Side-chain replacements in a minibinder against a flavin oxidoreductase

The target was an NADH:flavin oxidoreductase / NADH oxidase family protein from Actinomycetota, possibly a single domain of it. Its site comprised a largely nonpolar helix face and neighbouring loops.

Target sequence: MSAPDVFAPARLGPLTLRNRIIKAATFEHMAPGALVSDDLIEFHRAHAAGGVGMTTVAYCAVAPEGRTERNQIWMRPEALEGLRRLTEAVHAEGAAVSAQIGHAGPVANGKSNGLPALAPTATFSPLSMQRIRRATAADIERITKAHADAALMAAEAGFDLPADHQGQPAVVTRRGHRGGP

Starting 93-residue minibinder: MIKIEGSKNFNALLYPIKGSDDYIFVIAFFPDVIKSDKDFEKRQKVLDKIIKEIGDDSLGSNYGIIQVGIVPKSKNLPDKIKKLLKKYDKELD

Here is the predicted structure of the unmutated complex.
């Protein structure tokens, strides 16, 4: 394949992006109450209006104790309407929008969250100044289901495939979007 | 929802996405199978291999023992995953 023209349309899985410019997954700190805010929506809309092919909302915690701080989206039913408003605003400007989901585990901010961080295995030693608790079998089952629920919610809210910015970001596919020639 | 049965190490699930030709694929280690820090690192690499063999590099999560992916539906997908997990169960023995 020849050297890509960053302004030419490009395929990303089933998506056709209008260009190869992707706003990377960078935590915005714009989610008071762990919900989508108007500021967050405008931030992503403005990147889309500026011509990017895709913008990435990052990172959205699957569980409240998995946030890096309290003003990070927690993917829960109460967030769905705000997430829809965000994706609709970005799509109205002609860009794709992706969501990076995850759980910070032992590096979550226990003090900011008001919940202890959870080490995922018995083999982690808590060396941080934050409070860290070992996840139980029930915690692991809950967090596993929470990952599934968050991914399904991102699809329901209208998120497209995310850019692969940090190796293993969460990805969702919007149904029916097909690339043109 | 399809649960992939029969693995010693892996809890693996396929969730249909409404109106889509894809599944959400979630895979996690069962909580009691990890024995040491070195074993944990080996097992993270195995999850990475499994996700790549299922076929979508754009997927993942950062919890270390849980990965999330999107994978196209196909008739033999559950059996393909089951065979793959059985292979990696043997490797981890």
């Amino acid at each position: 394949m020849s050297a890509p023209d960053v302004f030419a349309p490009a395929r990303l899985g089933p998506l056709t992006l209008r260009n190869r410019i992707i706003k990377a997954a960078t935590f915005e700190h714009m989610a008071p109450g762990a919900l989508v805010s108007d500021d967050l929506i405008e931030f992503h809309r403005a990147h889309a209006a500026g011509g990017v092919g895709m913008t990435t909302v990052a990172y959205c915690a699957v569980a409240p104790e998995g946030r890096t701080e309290r003003n990070q989206i927690w993917m829960r039913p109460e967030a769905l309407e705000g997430l829809r408003r965000l994706t609709e605003a970005v799509h109205a400007e002609g860009a794709a929008v992706s969501a990076q989901i995850g759980h910070a585990g032992p590096v979550a901010n226990g003090k900011s969250n008001g919940l202890p961080a959870l080490a995922p295995t018995a083999t982690f030693s808590p060396l941080s100044m934050q409070r860290i608790r070992r996840a139980t079998a029930a915690d692991i089952e809950r967090i596993t289901k929470a990952h599934a629920d968050a991914a399904l919610m991102a699809a329901e809210a209208g998120f497209d495939l995310p850019a692969d910015h940090q190796g293993q970001p969460a990805v969702v596919t919007r149904r029916g979007h097909r690339g043109g020639p | 929802m399809i649960k992939i049965e029969g693995s010693k190490n892996f809890n693996a699930l396929l969730y249909p996405i409404k109106g889509s030709d894809d599944y959400i694929f979630v895979i996690a280690f069962f909580p009691d199978v990890i024995k040491s820090d070195k074993d944990f690192e080996k097992r993270q690499k195995v999850l990475d291999k499994i996700i790549k063999e299922i076929g979508d590099d754009s997927l993942g999560s950062n919890y270390g023992i849980i990965q999330v992916g999107i994978v196209p539906k196909s008739k033999n997908l559950p059996d393909k995953i089951k065979k793959l997990l059985k292979k990696y169960d043997k490797e981890l023995d």

All structures and binding effects here were predicted by a model, not measured experimentally. Each step made replacements in the template, meaning the best binder so far, and was compared with it.

In the first step, Leu13 to Arg, Gly60 to Leu and Tyr63 to Phe appeared to boost predicted binding. Strand position 13, previously without steady contact, formed a salt bridge with target Glu141, while position 60 still only grazed the target. Loop residue Phe63 stayed against target His103, Pro120, Ile140 and Ile143, trading tyrosine's hydrogen bond to the Leu118 backbone for a backbone-to-backbone one with His103. The step did not separate these contributions, and all three replacements entered the template.

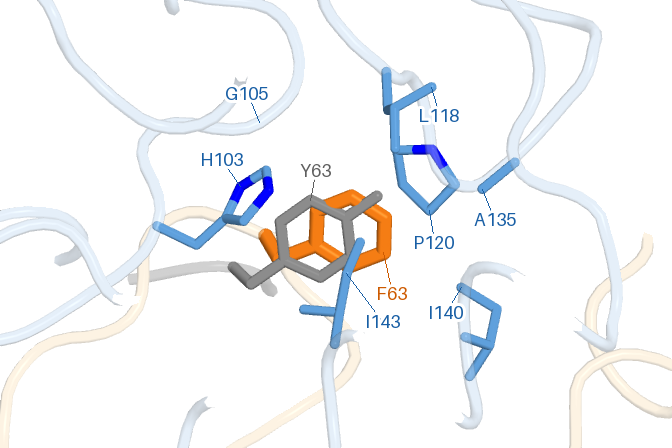
Tyr63 to Phe near target His103, Leu118 and Pro120, with the old side chain gray, the new one orange and target residues blue. Only one of the repeated predictions is pictured each time, with dashes for its possible hydrogen bonds; some don't hold up in repeat predictions, and the text doesn't count them.

The likely effect of Asp22 to Tyr with Glu41 to Lys was stronger modelled binding. The new ring on the second strand rested against target Pro14, where aspartate had made no steady contact; helix position 41 remained unengaged. Aromatic rings pair well with proline, which may explain the gain, although the binder shifted and lost its Arg13 salt bridge. Both replacements were carried forward.

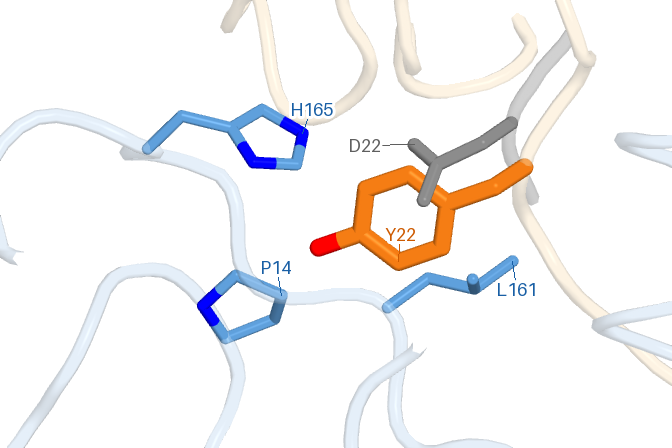
Asp22 to Tyr beside target Pro14, Leu161 and His165.

With Gln44 to Ile and Asp56 to Asn in place, the binder was predicted to match the template. Helix position 44 stayed out of contact, and loop position 56 exchanged packing against target Ala163 for glancing contact with Asp164 and His165. Neither replacement was kept.

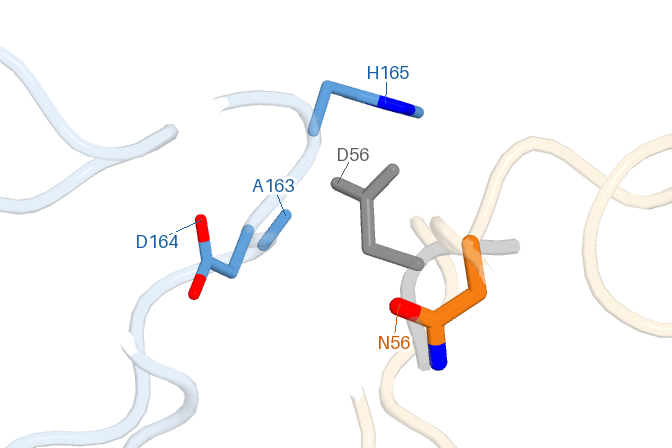
Asp56 to Asn near target Ala163, Asp164 and His165.

After the loop replacements Asp37 to Pro and Leu60 to Phe, the binder was expected to bind as before. Position 37 went from brushing target Thr121 to lying against Thr123. Phe60, unlike the loosely placed leucine, met target Tyr59 and Gln100 and formed a backbone hydrogen bond with Ile101. The Arg13 salt bridge also returned, yet these additions brought no evident benefit, and the template stood.

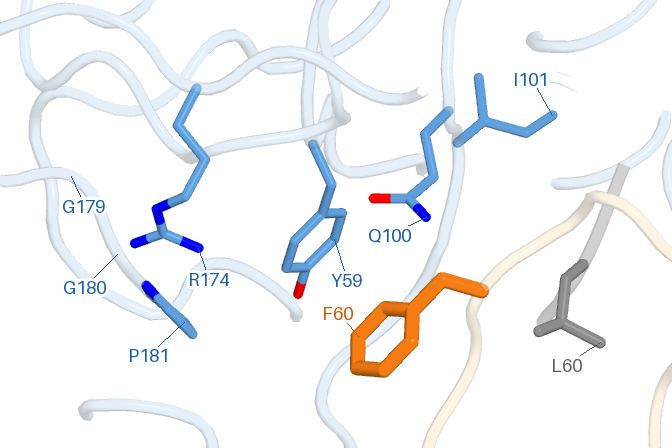
Leu60 to Phe with target Tyr59, Gln100 and Ile101.

For Val68 to Ser, the computed change in binding was a large decrease. Valine on the third strand had leaned against target His147, which the smaller, polar serine hardly reached. Lost nonpolar packing probably outweighed the regained Arg13 salt bridge. Valine stayed.

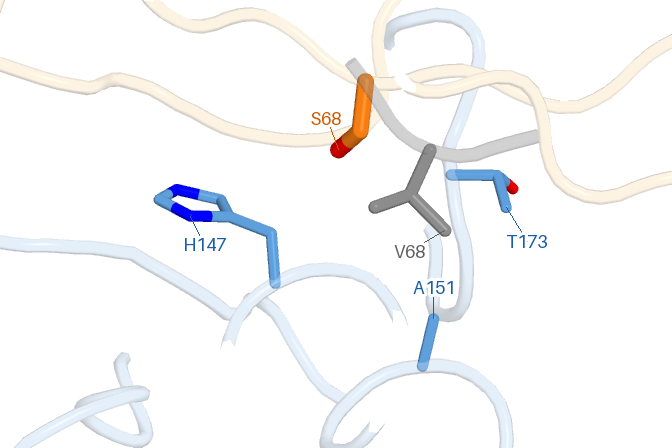
Val68 to Ser beside target His147 and Ala151.

Ile24 to Val appeared to improve binding in the model. Both side chains, on the second strand, contacted target Ala151 and Leu152, but with valine the binder moved and Arg13 recovered its salt bridge to target Glu141. Removing a methyl group may have let the sheet settle better against the helix. This design became the template.

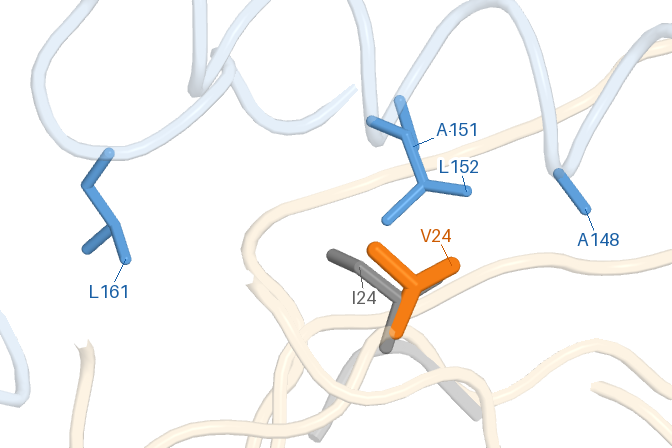
Ile24 to Val near target Ala148, Ala151 and Leu152.

The predicted effect of Asp56 to Pro was weaker binding. Neither residue held a steady target contact in this template, but binder Leu59 lost target Ile101 and binder Ile65 lost target Pro120. Proline restricts the backbone and may have reshaped the loop. It was not retained.

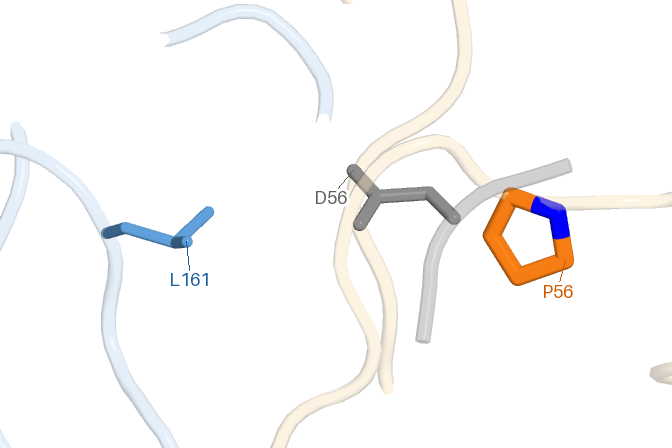
Asp56 to Pro with target Leu161.

Carrying Arg13 to Lys and Phe63 to Leu, the binder was predicted to underperform the template. The shorter lysine kept the charge but not the salt bridge to target Glu141. Leu63 still met target His103, Pro120 and Ile143 but gave up Leu118 and Ala119. Either loss could have mattered, and both replacements were dropped.

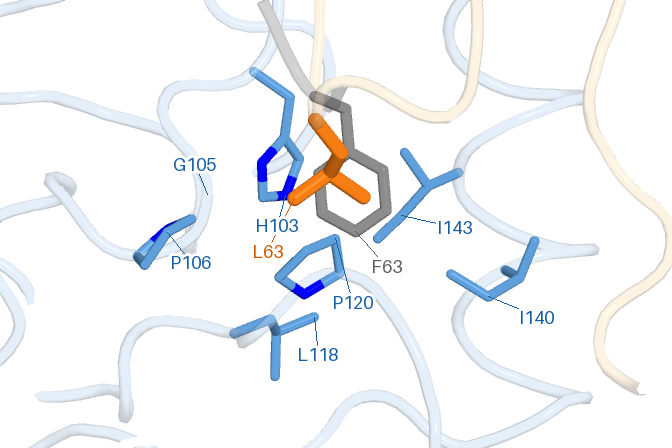
Phe63 to Leu among target His103, Leu118, Pro120 and Ile143.

After Phe40 to Tyr and Asn62 to Asp, modelled binding was about as tight as before. Helix position 40 loosened its contact with target Pro120. Loop position 62, formerly skimming target Tyr59 and His103, gained a backbone hydrogen bond with His103 and packing against Ala104. The template was unchanged.

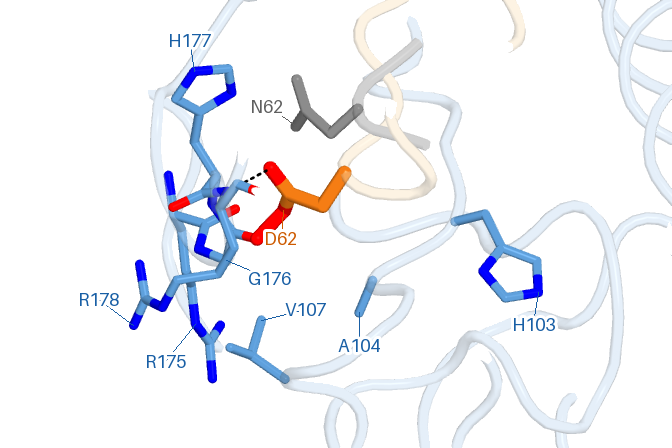
Asn62 to Asp near target His103, Ala104 and Arg175.

For Ser58 to Phe with Leu60 to His, the predicted change in binding was negligible. Serine had rested against target Pro162 and leucine had grazed Ile101 and Gly102; neither new residue made steady contact. Those loop contacts seemed dispensable, but the pair was not adopted.

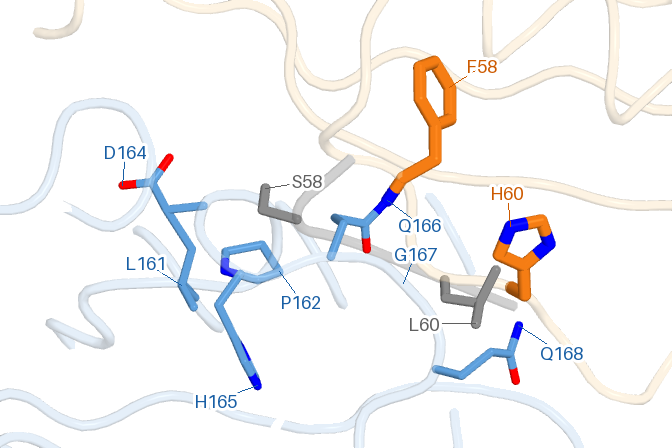
Ser58 to Phe and Leu60 to His near target Leu161, Pro162 and His165.

Phe63 to Tyr appeared to compromise predicted binding. Restoring the starting residue gained a backbone hydrogen bond with target His103 and contact with Gly105 and Ile140, but lost packing against His103, Ala119 and Ile143. The hydroxyl perhaps displaced the ring in this mostly nonpolar pocket, suggesting that Phe63 had contributed in the first step. Phenylalanine stayed.

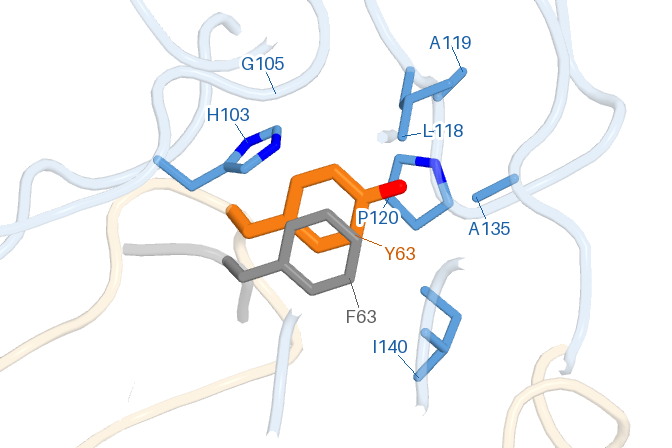
Phe63 to Tyr among target His103, Leu118, Ala119 and Pro120.

The expected effect of Phe40 to Tyr, Leu59 to Val and Val68 to Glu was weaker binding. Tyr40 kept target Pro120 and added Thr121, while the shortened loop residue 59 lost target Ile101. Glu68 still lay against target His147, but its charge may have been costly in valine's place. No single cause was isolated, and none of the three was kept.

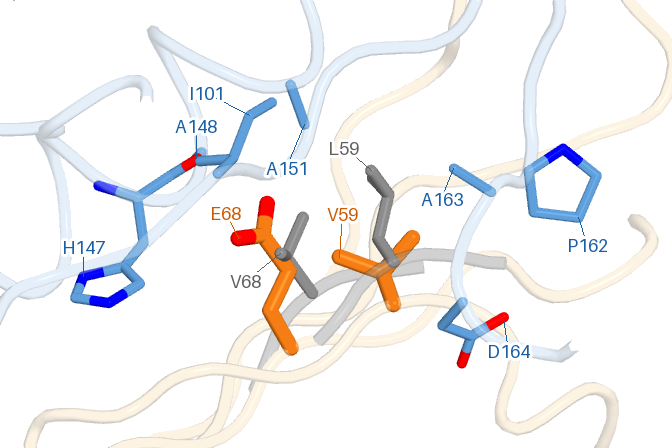
Leu59 to Val and Val68 to Glu with target Ile101 and His147.

With Asn62 to Asp alone, the binder appeared to equal the template in predicted binding. Faint contacts with target Tyr59 and His103 became similarly faint ones with His103, Ala104 and Arg175. The new charge formed no steady salt bridge, and asparagine remained.

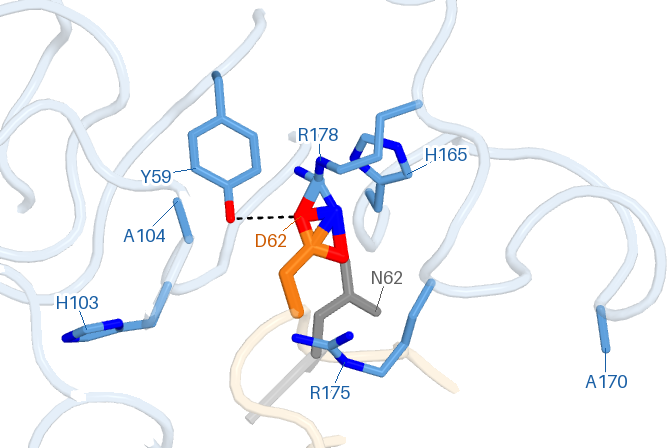
Asn62 to Asp with target Tyr59, His103, Ala104 and Arg175.

After Val26 to Phe and Phe63 to Leu, the binder was predicted to bind far more loosely. Strand position 26 kept target Thr144 but lost Ala148, and Leu63 met only target Gly105 and Ile143. Binder Val24 also left target Leu152, so the bulky Phe26 may have pried the sheet from the helix, though it was never tried alone. Both were discarded.

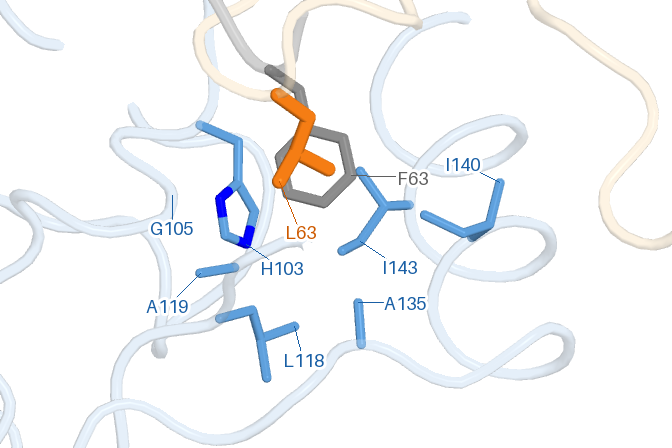
Phe63 to Leu near target His103, Gly105 and Ile143.

For Phe63 to Ile, the computed change in binding was a decrease. Isoleucine merely brushed target His103, Leu118, Pro120 and Ile143, against which the ring had nestled. Nonpolar character alone seemed insufficient without the ring's size and shape, and the template stood.

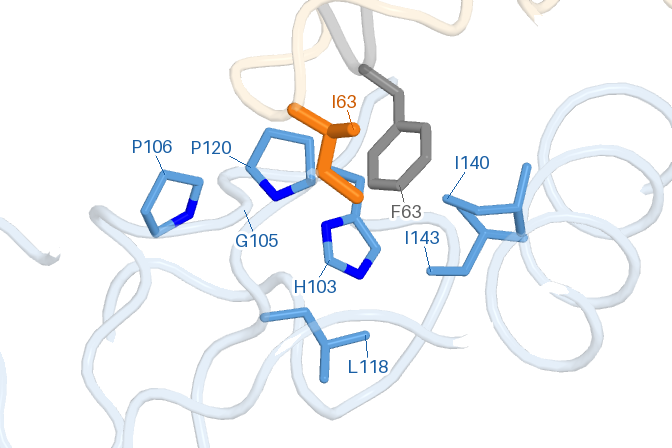
Phe63 to Ile among target His103, Leu118, Pro120 and Ile143.

Ile66 to Ala appeared to weaken modelled binding severely. Isoleucine on the third strand had spanned target Ile143, Thr144 and His147, whereas alanine scarcely reached Thr144. The truncation probably left a cavity at the centre of the interface, and it was rejected.

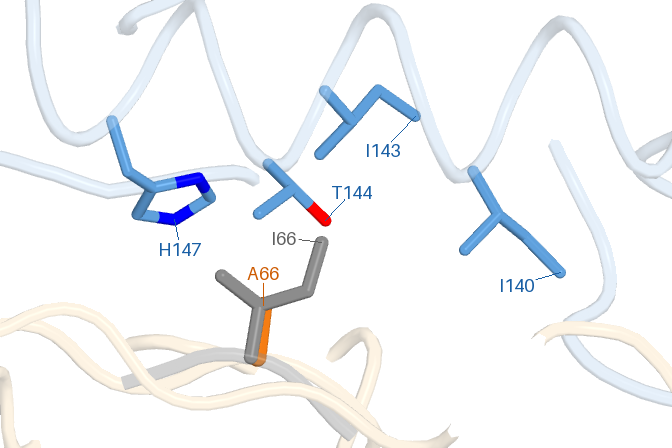
Ile66 to Ala beside target Ile143, Thr144 and His147.

The likely effect of Gln44 to Tyr with Ile65 to Val was neither stronger nor weaker predicted binding. Position 44 again made no steady contact, and loop position 65 kept target Pro120 while releasing Ile140. Neither was carried forward.

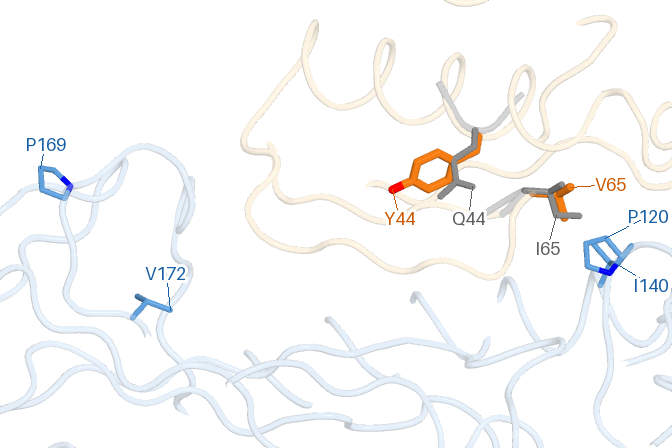
Gln44 to Tyr and Ile65 to Val with target Pro120 and Ile140.

The best design combined Leu13 to Arg, Asp22 to Tyr, Ile24 to Val, Glu41 to Lys, Gly60 to Leu and Tyr63 to Phe. It was predicted to bind far better than the start, with a confidently modelled interface.

Final sequence: MIKIEGSKNFNARLYPIKGSDYYVFVIAFFPDVIKSDKDFKKRQKVLDKIIKEIGDDSLLSNFGIIQVGIVPKSKNLPDKIKKLLKKYDKELD

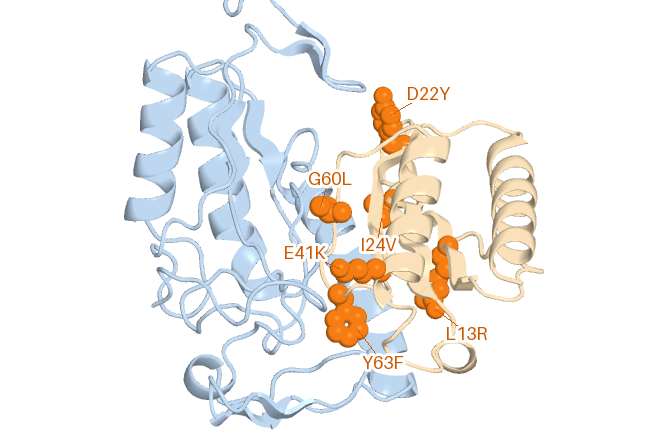
The final complex, with the target pale blue, the binder pale orange and side chains that differ from the start as orange spheres.

Against this target, the predictions favored a closely fitted nonpolar core: binder Ile66 and Val68 on the target helix around His147, and binder Phe63 between target His103, Pro120 and Ile143. Compact valines at binder positions 24 and 26 suited the helix face around target Ala148 and Ala151. At the edges, the favored design placed Arg13 against target Glu141 and Tyr22 against target Pro14, although neither replacement was tested alone. Binder positions 44, 60 and 62 tolerated the alternatives tried.

The predictions argued against shrinking binder position 66, making 68 polar, putting proline at 56, or exchanging Phe63 for tyrosine or an aliphatic residue, and less certainly against bulk at 26. They favored preserving the core's fit over simply adding loop contacts.